Refining a nanobody against a Kiloniella methyltransferase

The surface this nanobody covers is made of one face of a helix, the strands beside it and the neighbouring loops, where charged side chains mix with hydrophobic ones. It belongs to a class I SAM-dependent methyltransferase from Kiloniella, possibly one domain of the full protein.

Target sequence: MDEIKEQNNQGDNGPDKWCDEVALRYVEKYGEHPINRLTAEQAQLEKSDYVLDIGCGSGSALRAAGEIVTTGELIGVDPSPVMVRVSQEESLCHPAFPRMRFLLGGAEAIPLSCDQVTVAWAINTFHHWEDIPLGLSEVQRVLKSGGRFIVVEEVFEDRIGMTPESVLHHLKEAGFECLDHYKTVADGAKMDVLTFRNLKI

Starting nanobody: QVQLQESGGGLVQPGGSLRLSCAASGDISNILRIGWYRQSPGKQRELVATILNDDIPLHVYSVKGRFTISRENAKNAWYLQMNSLKPEDTGVYYCHAIFIFPPNSWGQGTQVTVSS

A model of the two together, with the target as the first chain:
């Protein structure tokens, strides 16, 4: 196993620490999945929305959102420094780049202030959260009252982890109200899309 | 709100060099990213180069190797060194600052004209 950490520990920390091949493999793995664009297109975004993508990867969903959100802001958070770098590089030439931010962080410690965003989503990343109650308290904190949180999860018959029922349970316990749940197909994969309203006072 | 002022534009022959400066006034403590954008006649404003919040420079491909974005340490100033200039580099150059949260800031622009 090639240790990216070992290369990072050799004093090559920074843009030149990750060789082009490593960065390209990340883009190939996390690149343009159709669900990213579909989520943004079906989220009923307004031009002035402040959108948070939790686990933003290469920034694909935010780039799609940037075609709709023209006066608001686009914010990506990812725990991988490589993805924070890749998302900026992939978005450099996008017209919305002046309104895009990509920040290092995870769901359990979102690097934003209270009441700063109007829509947030986790596209195929919710099941990776190590402390779901803590992550949801962070989402509730950064979302405005009445803001929307969208969870998208791929469904496999033998998948261990997150069912729509489990997502509903977690979100209801955290103080969210389910507004909608539907199924869709993206690139041959079945997805559950759940939309919640933040009931924070 | 942070105010940005560009300087250093002008008329230059192909192959020449210019150094653009962006001076910031106001509270810059929360600047996440500084970038240089240009607007060519009849086109939309486009990114040229940016310095990320950890001082990592990124340049678009068309200027890589010719332009260098930099920051003067301990100063509220950023620079774009422009070498080997071509006529297609002609345009109005803008400095832009993005913060963790809005408002973001744009400068007024400085004209660069590359012609013989």
């Amino acid at each position: 196993m090639d240790e990216i950490k070992e290369q990072n520990n050799q004093g090559d920390n920074g843009p030149d620490k990750w060789c082009d091949e490593v960065a390209l493999r990340y883009v190939e793995k996390y690149g343009e999945h159709p669900i990213n664009r579909l989520t943004a297109e079906q989220a009923q975004l307004e031009k002035s929305d402040y959108v948070l993508d939790i686990g933003c990867g290469s920034g694909s969903a935010l780039r799609a959102a940037g075609e709709i959100v023209t006066t608001g802001e686009l914010i990506g958070v990812d725990p991988s420094p490589v993805m924070v770098r890749v998302s900026q590089e992939e978005s450099l030439c996008h017209p919305a780049f002046p309104r895009m931010r990509f920040l290092l962080g995870g769901a359990e410690a979102i690097p934003l202030s209270c009441d700063q965003v109007t829509v947030a989503w986790a596209i195929n990343t919710f099941h990776h959260w190590e402390d779901i109650p803590l992550g949801l308290s962070e989402v509730q904190r950064v979302l405005k009252s009445g803001g929307r949180f969208i969870v998208v999860e791929e469904v496999f018959e033998d998948r261990i982890g997150m069912t729509p029922e489990s997502v509903l349970h977690h979100l209801k316990e955290a103080g969210f109200e389910c507004l909608d749940h539907y199924k869709t197909v993206a690139d041959g994969a079945k997805m559950d899309v759940l939309t919640f309203r933040n009931l924070k006072i | 709100q942070v105010q940005l002022q560009e300087s250093g534009g002008g008329l230059v022959q192909p192959g020449g060099s210019l150094r653009l400066s962006c001076a910031a006034s106001g509270d810059i403590s929360n600047i996440l990213r500084i970038g240089w954008y240009r607007q060519s006649p009849g086109k939309q404003r486009e990114l040229v180069a940016t310095i990320l919040n950890d001082d990592i420079p990124l340049h678009v491909y068309s200027v890589k190797g010719r332009f260098t974005i930099s920051r003067e340490n301990a100063k509220n100033a950023w620079y774009l060194q422009m070498n080997s200039l071509k006529p297609e580099d002609t345009g109005v150059y803008y400095c832009h600052a993005i913060f963790i949260f809005p408002p973001n800031s744009w400068g007024q622009g400085t004209q660069v004209t590359v012609s013989s």

All structures and outcomes here are computed, each effect resting on a model's rating of the predicted interface and none on measurement. Residues are numbered sequentially along each chain, without an antibody numbering scheme. Every variant is built on and compared with the template, the best design so far.

Variant 1. Ile31Leu leaves predicted binding about the same. This CDR1 position makes no steady contact with the target as either isoleucine or leucine, so moving the branch point of the side chain has little to act on. The starting design remains the template.

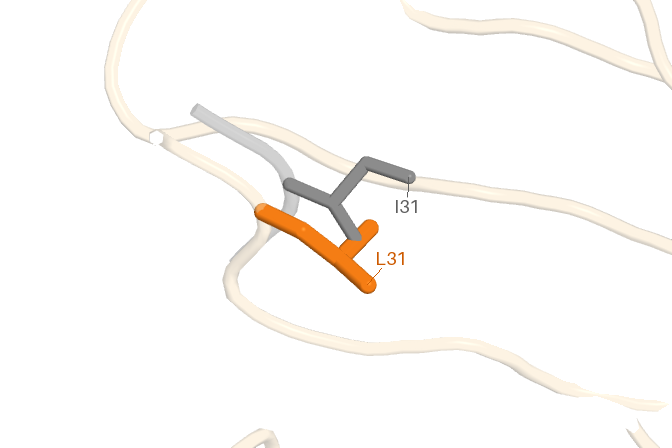
Ile31Leu, with no target residue near enough to draw; in the close-ups, old side chains are gray, new ones orange and target residues blue. Throughout, dashed lines are the polar contacts of just the one model drawn; some don't hold up in repeat predictions, and the text doesn't count them.

Variant 2. His96Phe + Pro102Asn, both in CDR3, is predicted to weaken binding sharply. Phe96 rests against the target's Pro98 much as histidine did. The binder's Pro102, however, lay against target Tyr50, Glu73 and Arg101, and asparagine keeps only a backbone hydrogen bond to that arginine. Binder Phe101 also leaves target Gln116, and binder Asn104 trades its bond to Arg101 for one to the Pro98 backbone. Losing the rigid proline may loosen the loop, though neither replacement is tested separately.

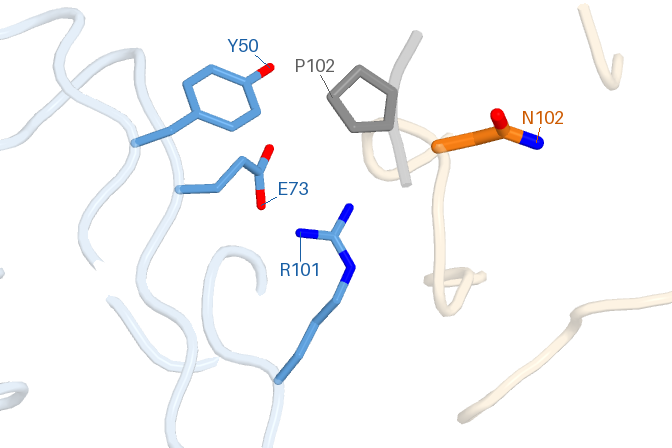
Pro102Asn beside target Tyr50, Glu73 and Arg101.

Variant 3. With Arg33Phe + Ile98Val, predicted binding is much weaker. In the template, CDR1's Arg33 lies against target Phe97 and hydrogen-bonds to the backbone of Phe97 and Met100, while CDR3's Ile98 leans on target Arg99 and Arg101. Phenylalanine cannot donate those bonds, and valine is a carbon shorter than isoleucine. Either could matter, but the variant cannot be placed reliably on the target, so its contacts are unknown.

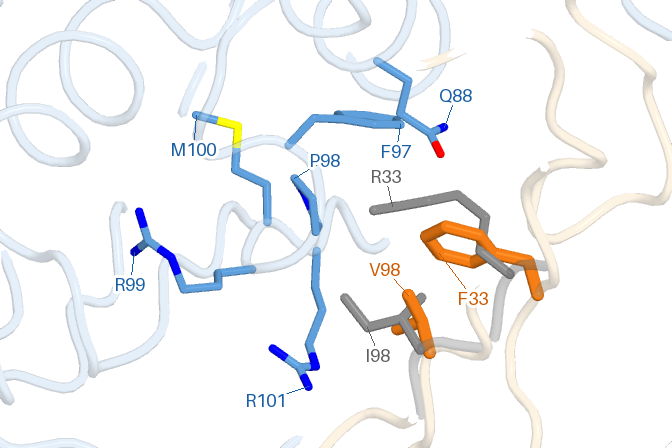
Arg33Phe + Ile98Val laid onto the template's pose, with target Gln88 and Phe97 through Arg101.

Variant 4. Leu52Asn is predicted to weaken binding greatly. Leu52, in CDR2, sits against Gln88 on the target helix, and with asparagine there the model finds no convincing arrangement of the two proteins. A short, polar side chain may cover the glutamine poorly, although one lost contact hardly explains so large an effect.

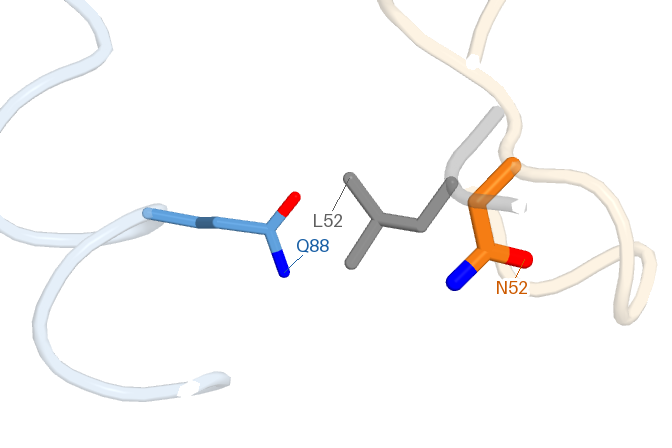
Leu52Asn next to target Gln88.

Variant 5. Arg33Asp + Asn53Asp brings a large drop in predicted binding. Asp33 only grazes target Gln88 and, as a hydrogen-bond acceptor, cannot replace arginine's bonds to the target backbone. Position 53, previously without a steady partner, gains a salt bridge to target Arg85. The nanobody shifts, making some new CDR3 contacts but parting its Leu32 from target Arg101 and its Leu47 from target Phe97. The new ion pair apparently falls well short of covering these losses.

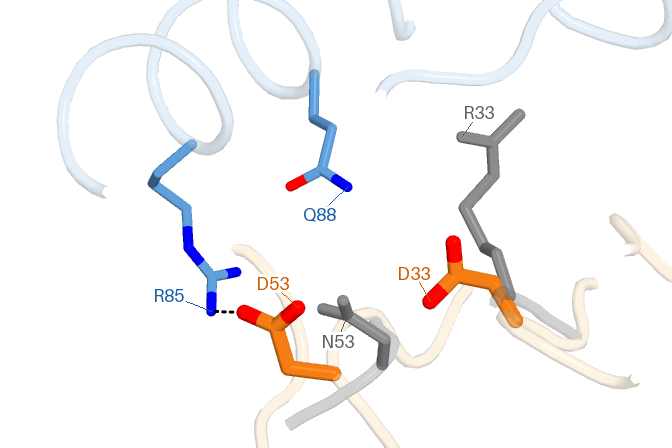
Arg33Asp + Asn53Asp near target Arg85 and Gln88, with the old binder laid onto the new pose.

Variant 6. Phe101Tyr is predicted to weaken binding. The binder's Phe101 lies against target Leu112 and Gln116, whereas tyrosine touches Leu112 and Ser113, and the adjacent binder Pro102 loses target Glu73. The added hydroxyl forms no hydrogen bond in this pose, so it may displace the ring without earning anything in return. The template stays as it is.

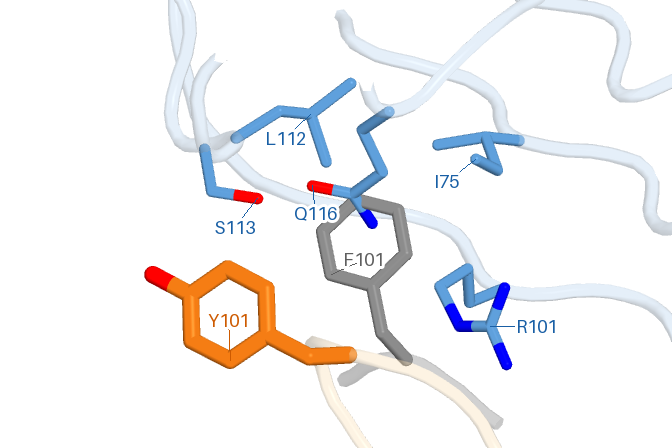
Phe101Tyr among target Ile75, Arg101, Leu112, Ser113 and Gln116.

Variant 7. For Arg33Asp + Ile98Glu, the prediction is far weaker binding, and no dependable pose emerges. An acid at binder position 98 might seem a match for target Arg99 and Arg101, but isoleucine was meeting those residues through packing, for which charge need not substitute. Because Arg33 and its hydrogen bonds are removed too, the loss cannot be assigned to either replacement.

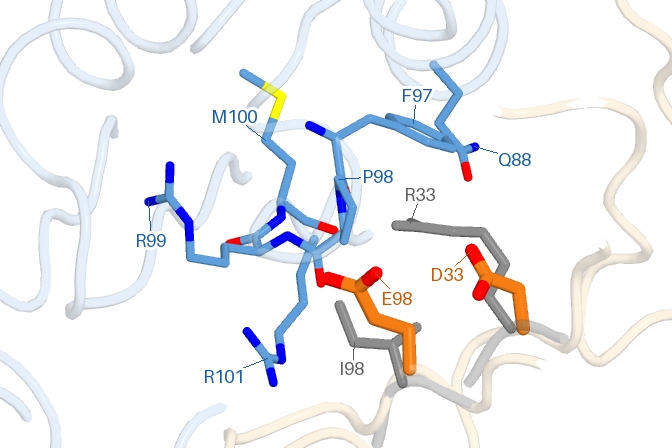
Arg33Asp + Ile98Glu laid onto the template's pose, with target Gln88 and Phe97 through Arg101.

Variant 8. Leu52Glu + Ile56Tyr, both in CDR2, is predicted to strengthen binding. Glu52 still lies against target Gln88, perhaps because it has more reach than the asparagine of variant 4. Ile56 had no steady contact, but tyrosine sets its ring against target Arg85 and hydrogen-bonds to target Glu89. The nanobody repositions, its Asp54 forming a salt bridge with Arg85 and its Ile98 reaching target Pro98, while its Leu47 leaves target Phe97. Fuller engagement of the helix probably explains the gain, which belongs to the pair. Both replacements enter the template.

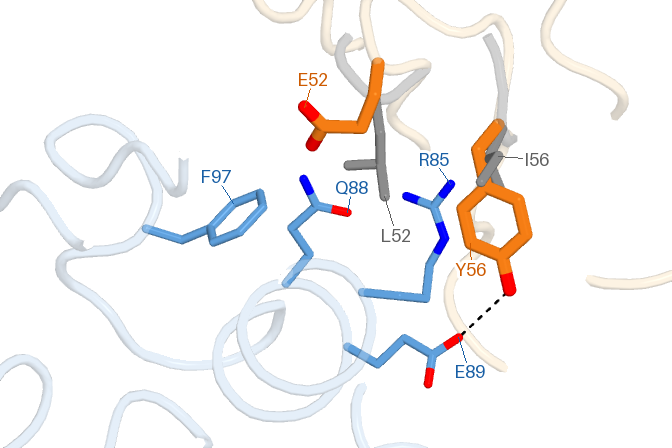
Leu52Glu + Ile56Tyr with target Arg85, Gln88, Glu89 and Phe97, the old binder laid onto the new pose.

Variant 9. His96Leu makes little difference to predicted binding. Leucine gives up histidine's contact with target Pro98, and as the pose adjusts, framework Tyr37 loses that proline too. Meanwhile binder Leu58 gains target Gln88, and the backbone of binder Ile100 switches its hydrogen bond from target Gln116 to Arg101. Gains and losses seem to cancel, and the template keeps His96.

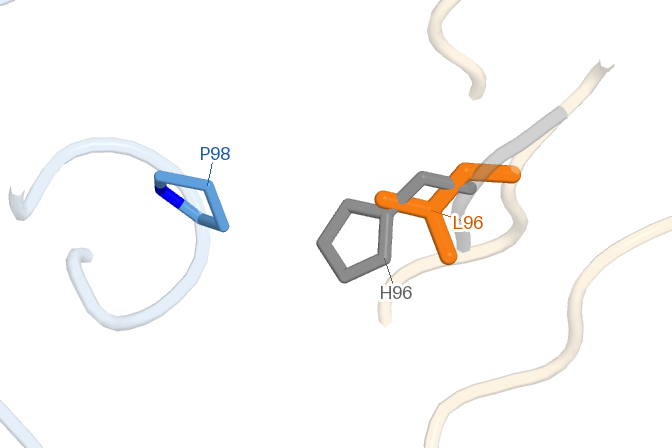
His96Leu beside target Pro98.

Variant 10. Arg33His + Ile98Val is predicted to weaken binding substantially. His33 stays against target Phe97 but makes neither of arginine's backbone bonds, plausibly for lack of length. Val98 merely brushes target Met100 and Arg101, where isoleucine packed against Pro98 and Arg101. The nanobody moves and, despite a few new contacts, loses those of its Leu32, Glu52 and Asp54 with target Arg101, Gln88 and Arg85, respectively. Shortening both side chains thus appears to unsettle the wider interface.

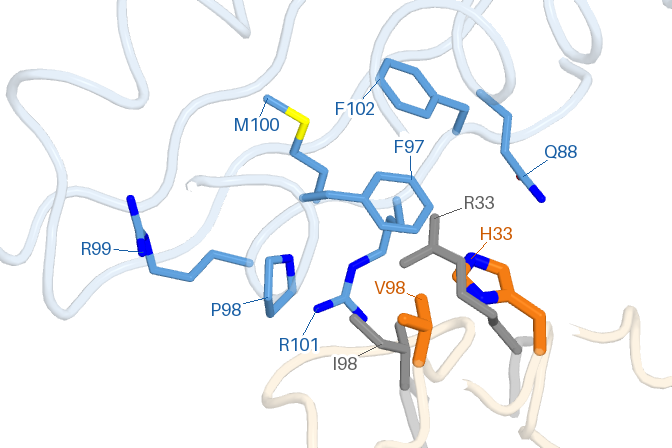
Arg33His + Ile98Val with target Gln88 and Phe97 through Phe102.

Variant 11. Thr50Arg + Ile98Leu leaves predicted binding far weaker, and the complex cannot be modelled with confidence. The binder's small Thr50 sits at the fringe of contact with target Leu92 and Phe97, a hydrophobic spot that may not accommodate a long, charged arginine. Leucine also reshapes the side chain facing target Pro98 and Arg101. This variant alone cannot separate the two effects.

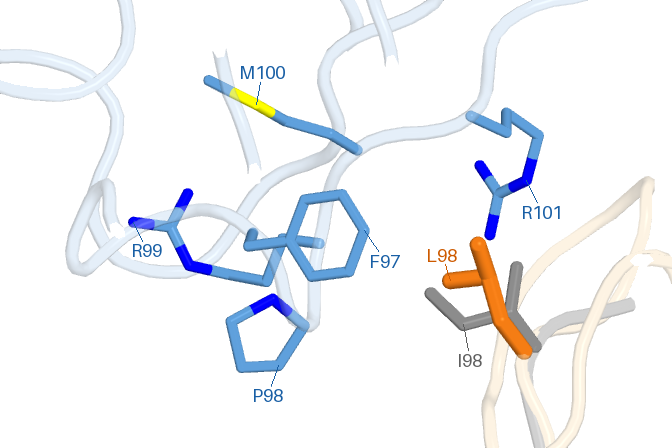
Ile98Leu laid onto the template's pose, with target Phe97 through Arg101.

Variant 12. Ile98Tyr + Phe101Ile is also predicted to weaken binding severely. Tyrosine puts a bulky ring where isoleucine fitted against target Pro98 and Arg101, and Ile101 removes the ring that now rests on target Ser113 and Gln116. Crowding at one site and lost coverage at the other are both plausible, but there is no trustworthy pose in which to check them.

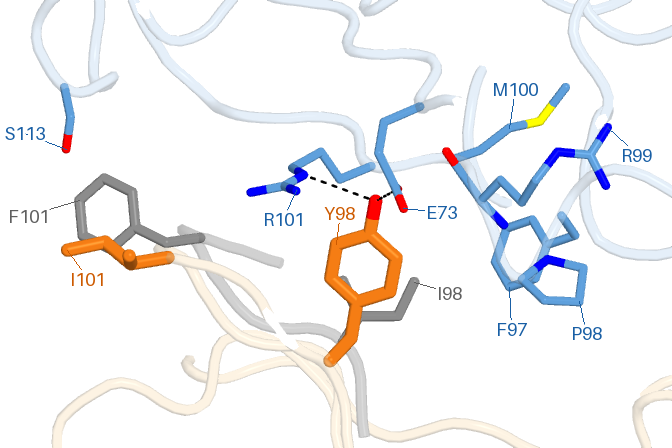
Ile98Tyr + Phe101Ile with target Glu73, Phe97 through Arg101, and Ser113.

Variant 13. On its own, Ile98Leu is predicted to strengthen binding. Leucine keeps the contact with target Arg101 and lets go of Pro98. Elsewhere, binder Leu47 returns to target Phe97, Leu58 reaches target Gln88, and the Ile100 backbone bonds to Arg101. Branching farther from the backbone may let the whole binder settle better. The result also points to Thr50Arg as the likely cause of the loss in variant 11. Leu98 joins the template.

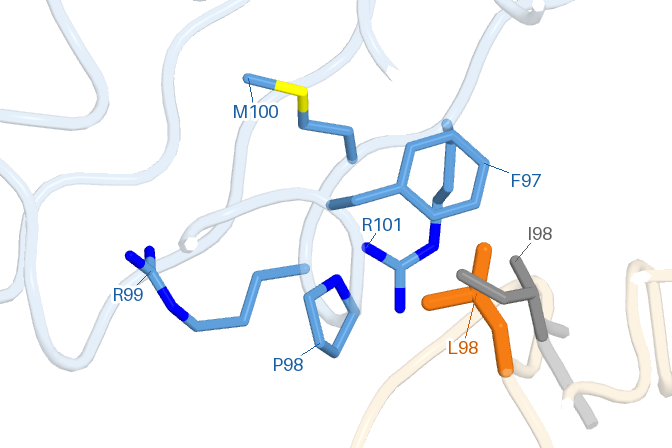
Ile98Leu beside target Phe97 through Arg101.

Variant 14. Predicted binding falls steeply with Leu32Asn + Leu58Asp. The binder's Leu32 covered target Arg101 and Leu103, which asparagine scarcely reaches. Its Leu58 spanned Gln88, Glu89 and Leu92 on the target helix, where aspartate holds no steady contact and may be repelled by Glu89. The pose changes, breaking the links from binder Asp54 to Arg85 and Tyr56 to Glu89. Both sites seem to suit hydrophobic bulk, though their shares of the loss are unknown.

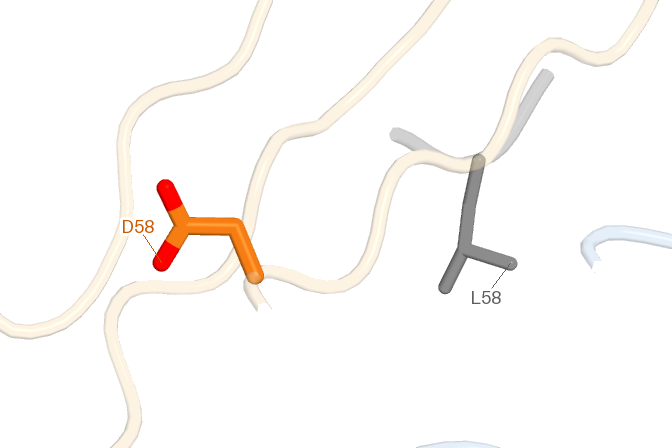
Leu58Asp, with the old binder laid onto the new pose and no target residue near enough to draw.

Variant 15. Leu32Asp + Tyr56Arg is predicted to weaken binding by a wide margin. Asp32 exchanges leucine's packing for a salt bridge to target Arg101. Arg56 pairs with target Glu89 and hydrogen-bonds to Gln88, but it also presses a positive charge against target Arg85. Binder Asp54 loses Arg85, Leu58 loses Gln88 and Asn104 loses Arg101. The new salt bridges apparently cannot offset the lost packing, the repulsion and the partnerships they displace.

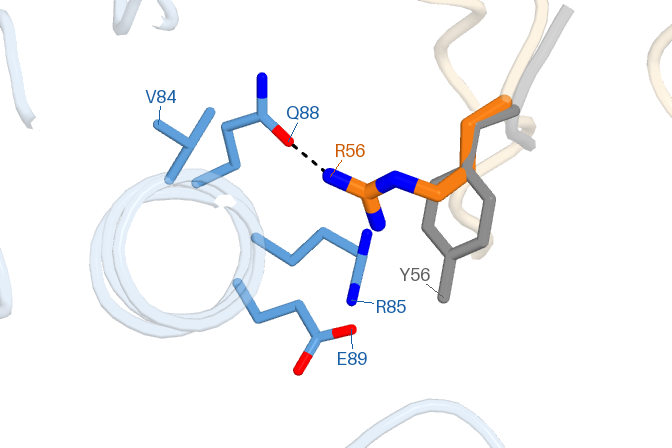
Tyr56Arg with target Val84, Arg85, Gln88 and Glu89.

Variant 16. Ile31Leu + Phe101Tyr is predicted to strengthen binding. Position 31 still has no steady target contact. Tyr101 keeps phenylalanine's packing on target Gln116 and now hydrogen-bonds to both the side chain and backbone of target Ser113. Those bonds were absent in variant 6, suggesting that the intervening replacements position the ring so that its hydroxyl becomes useful. Neither change is tested alone on this template, so Leu31 may contribute indirectly. Both are kept.

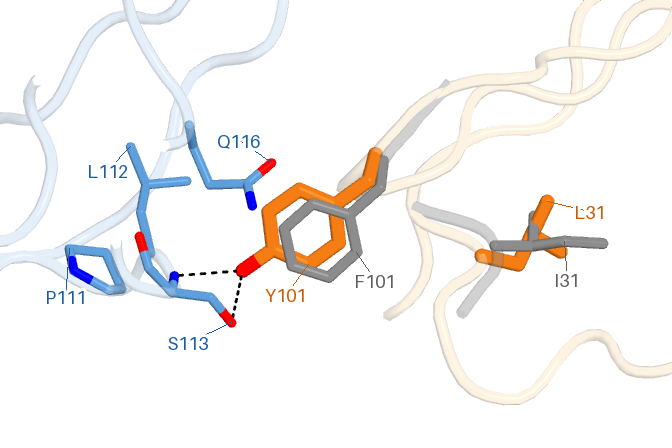
Ile31Leu + Phe101Tyr with target Pro111, Leu112, Ser113 and Gln116.

The best design overall is variant 16, carrying Ile31Leu + Leu52Glu + Ile56Tyr + Ile98Leu + Phe101Tyr. Its interface is modelled with confidence, and it is predicted to bind far more strongly than the starting nanobody.

Final sequence: QVQLQESGGGLVQPGGSLRLSCAASGDISNLLRIGWYRQSPGKQRELVATIENDDYPLHVYSVKGRFTISRENAKNAWYLQMNSLKPEDTGVYYCHALFIYPPNSWGQGTQVTVSS

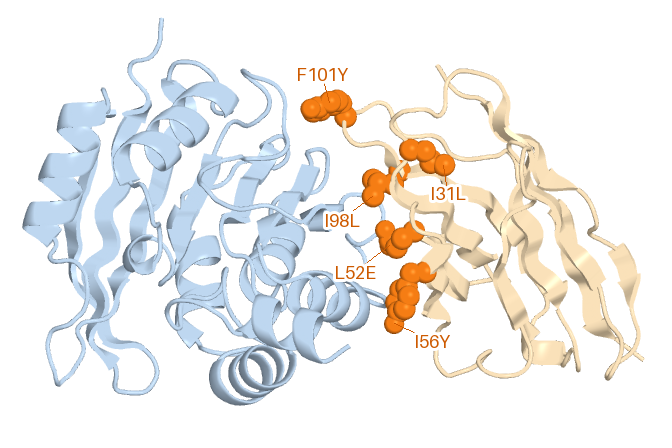
The final complex, with the target pale blue, the binder pale orange and side chains that differ from the start as orange spheres.

At the centre of the site, the predictions favor enclosing target Arg101 with leucines at binder positions 32 and 98, and with hydrogen bonds from Asn104 and the backbone of residues 99 and 100. Beside it, they favor a long hydrogen-bond donor, Arg33, for the backbone of target Phe97 and Met100, although this arginine is only ever replaced alongside another residue. Binder Leu47 and a small Thr50 cover Phe97, while Tyr37, Trp106 and the more replaceable His96 surround target Pro98.

On the target helix, the favored set is hydrophobic Leu58, a side chain at 52 that reaches Gln88, acidic Asp54 for Arg85, and Tyr56 bridging Arg85 and Glu89. In CDR3, the models prefer Pro102 against target Tyr50 and Glu73, and an aromatic ring at 101, with tyrosine favored where it can bond to target Ser113. They argue against arginine at binder position 50, asparagine at 52, a positive charge beside target Arg85, and giving up established packing or backbone hydrogen bonds for a new salt bridge.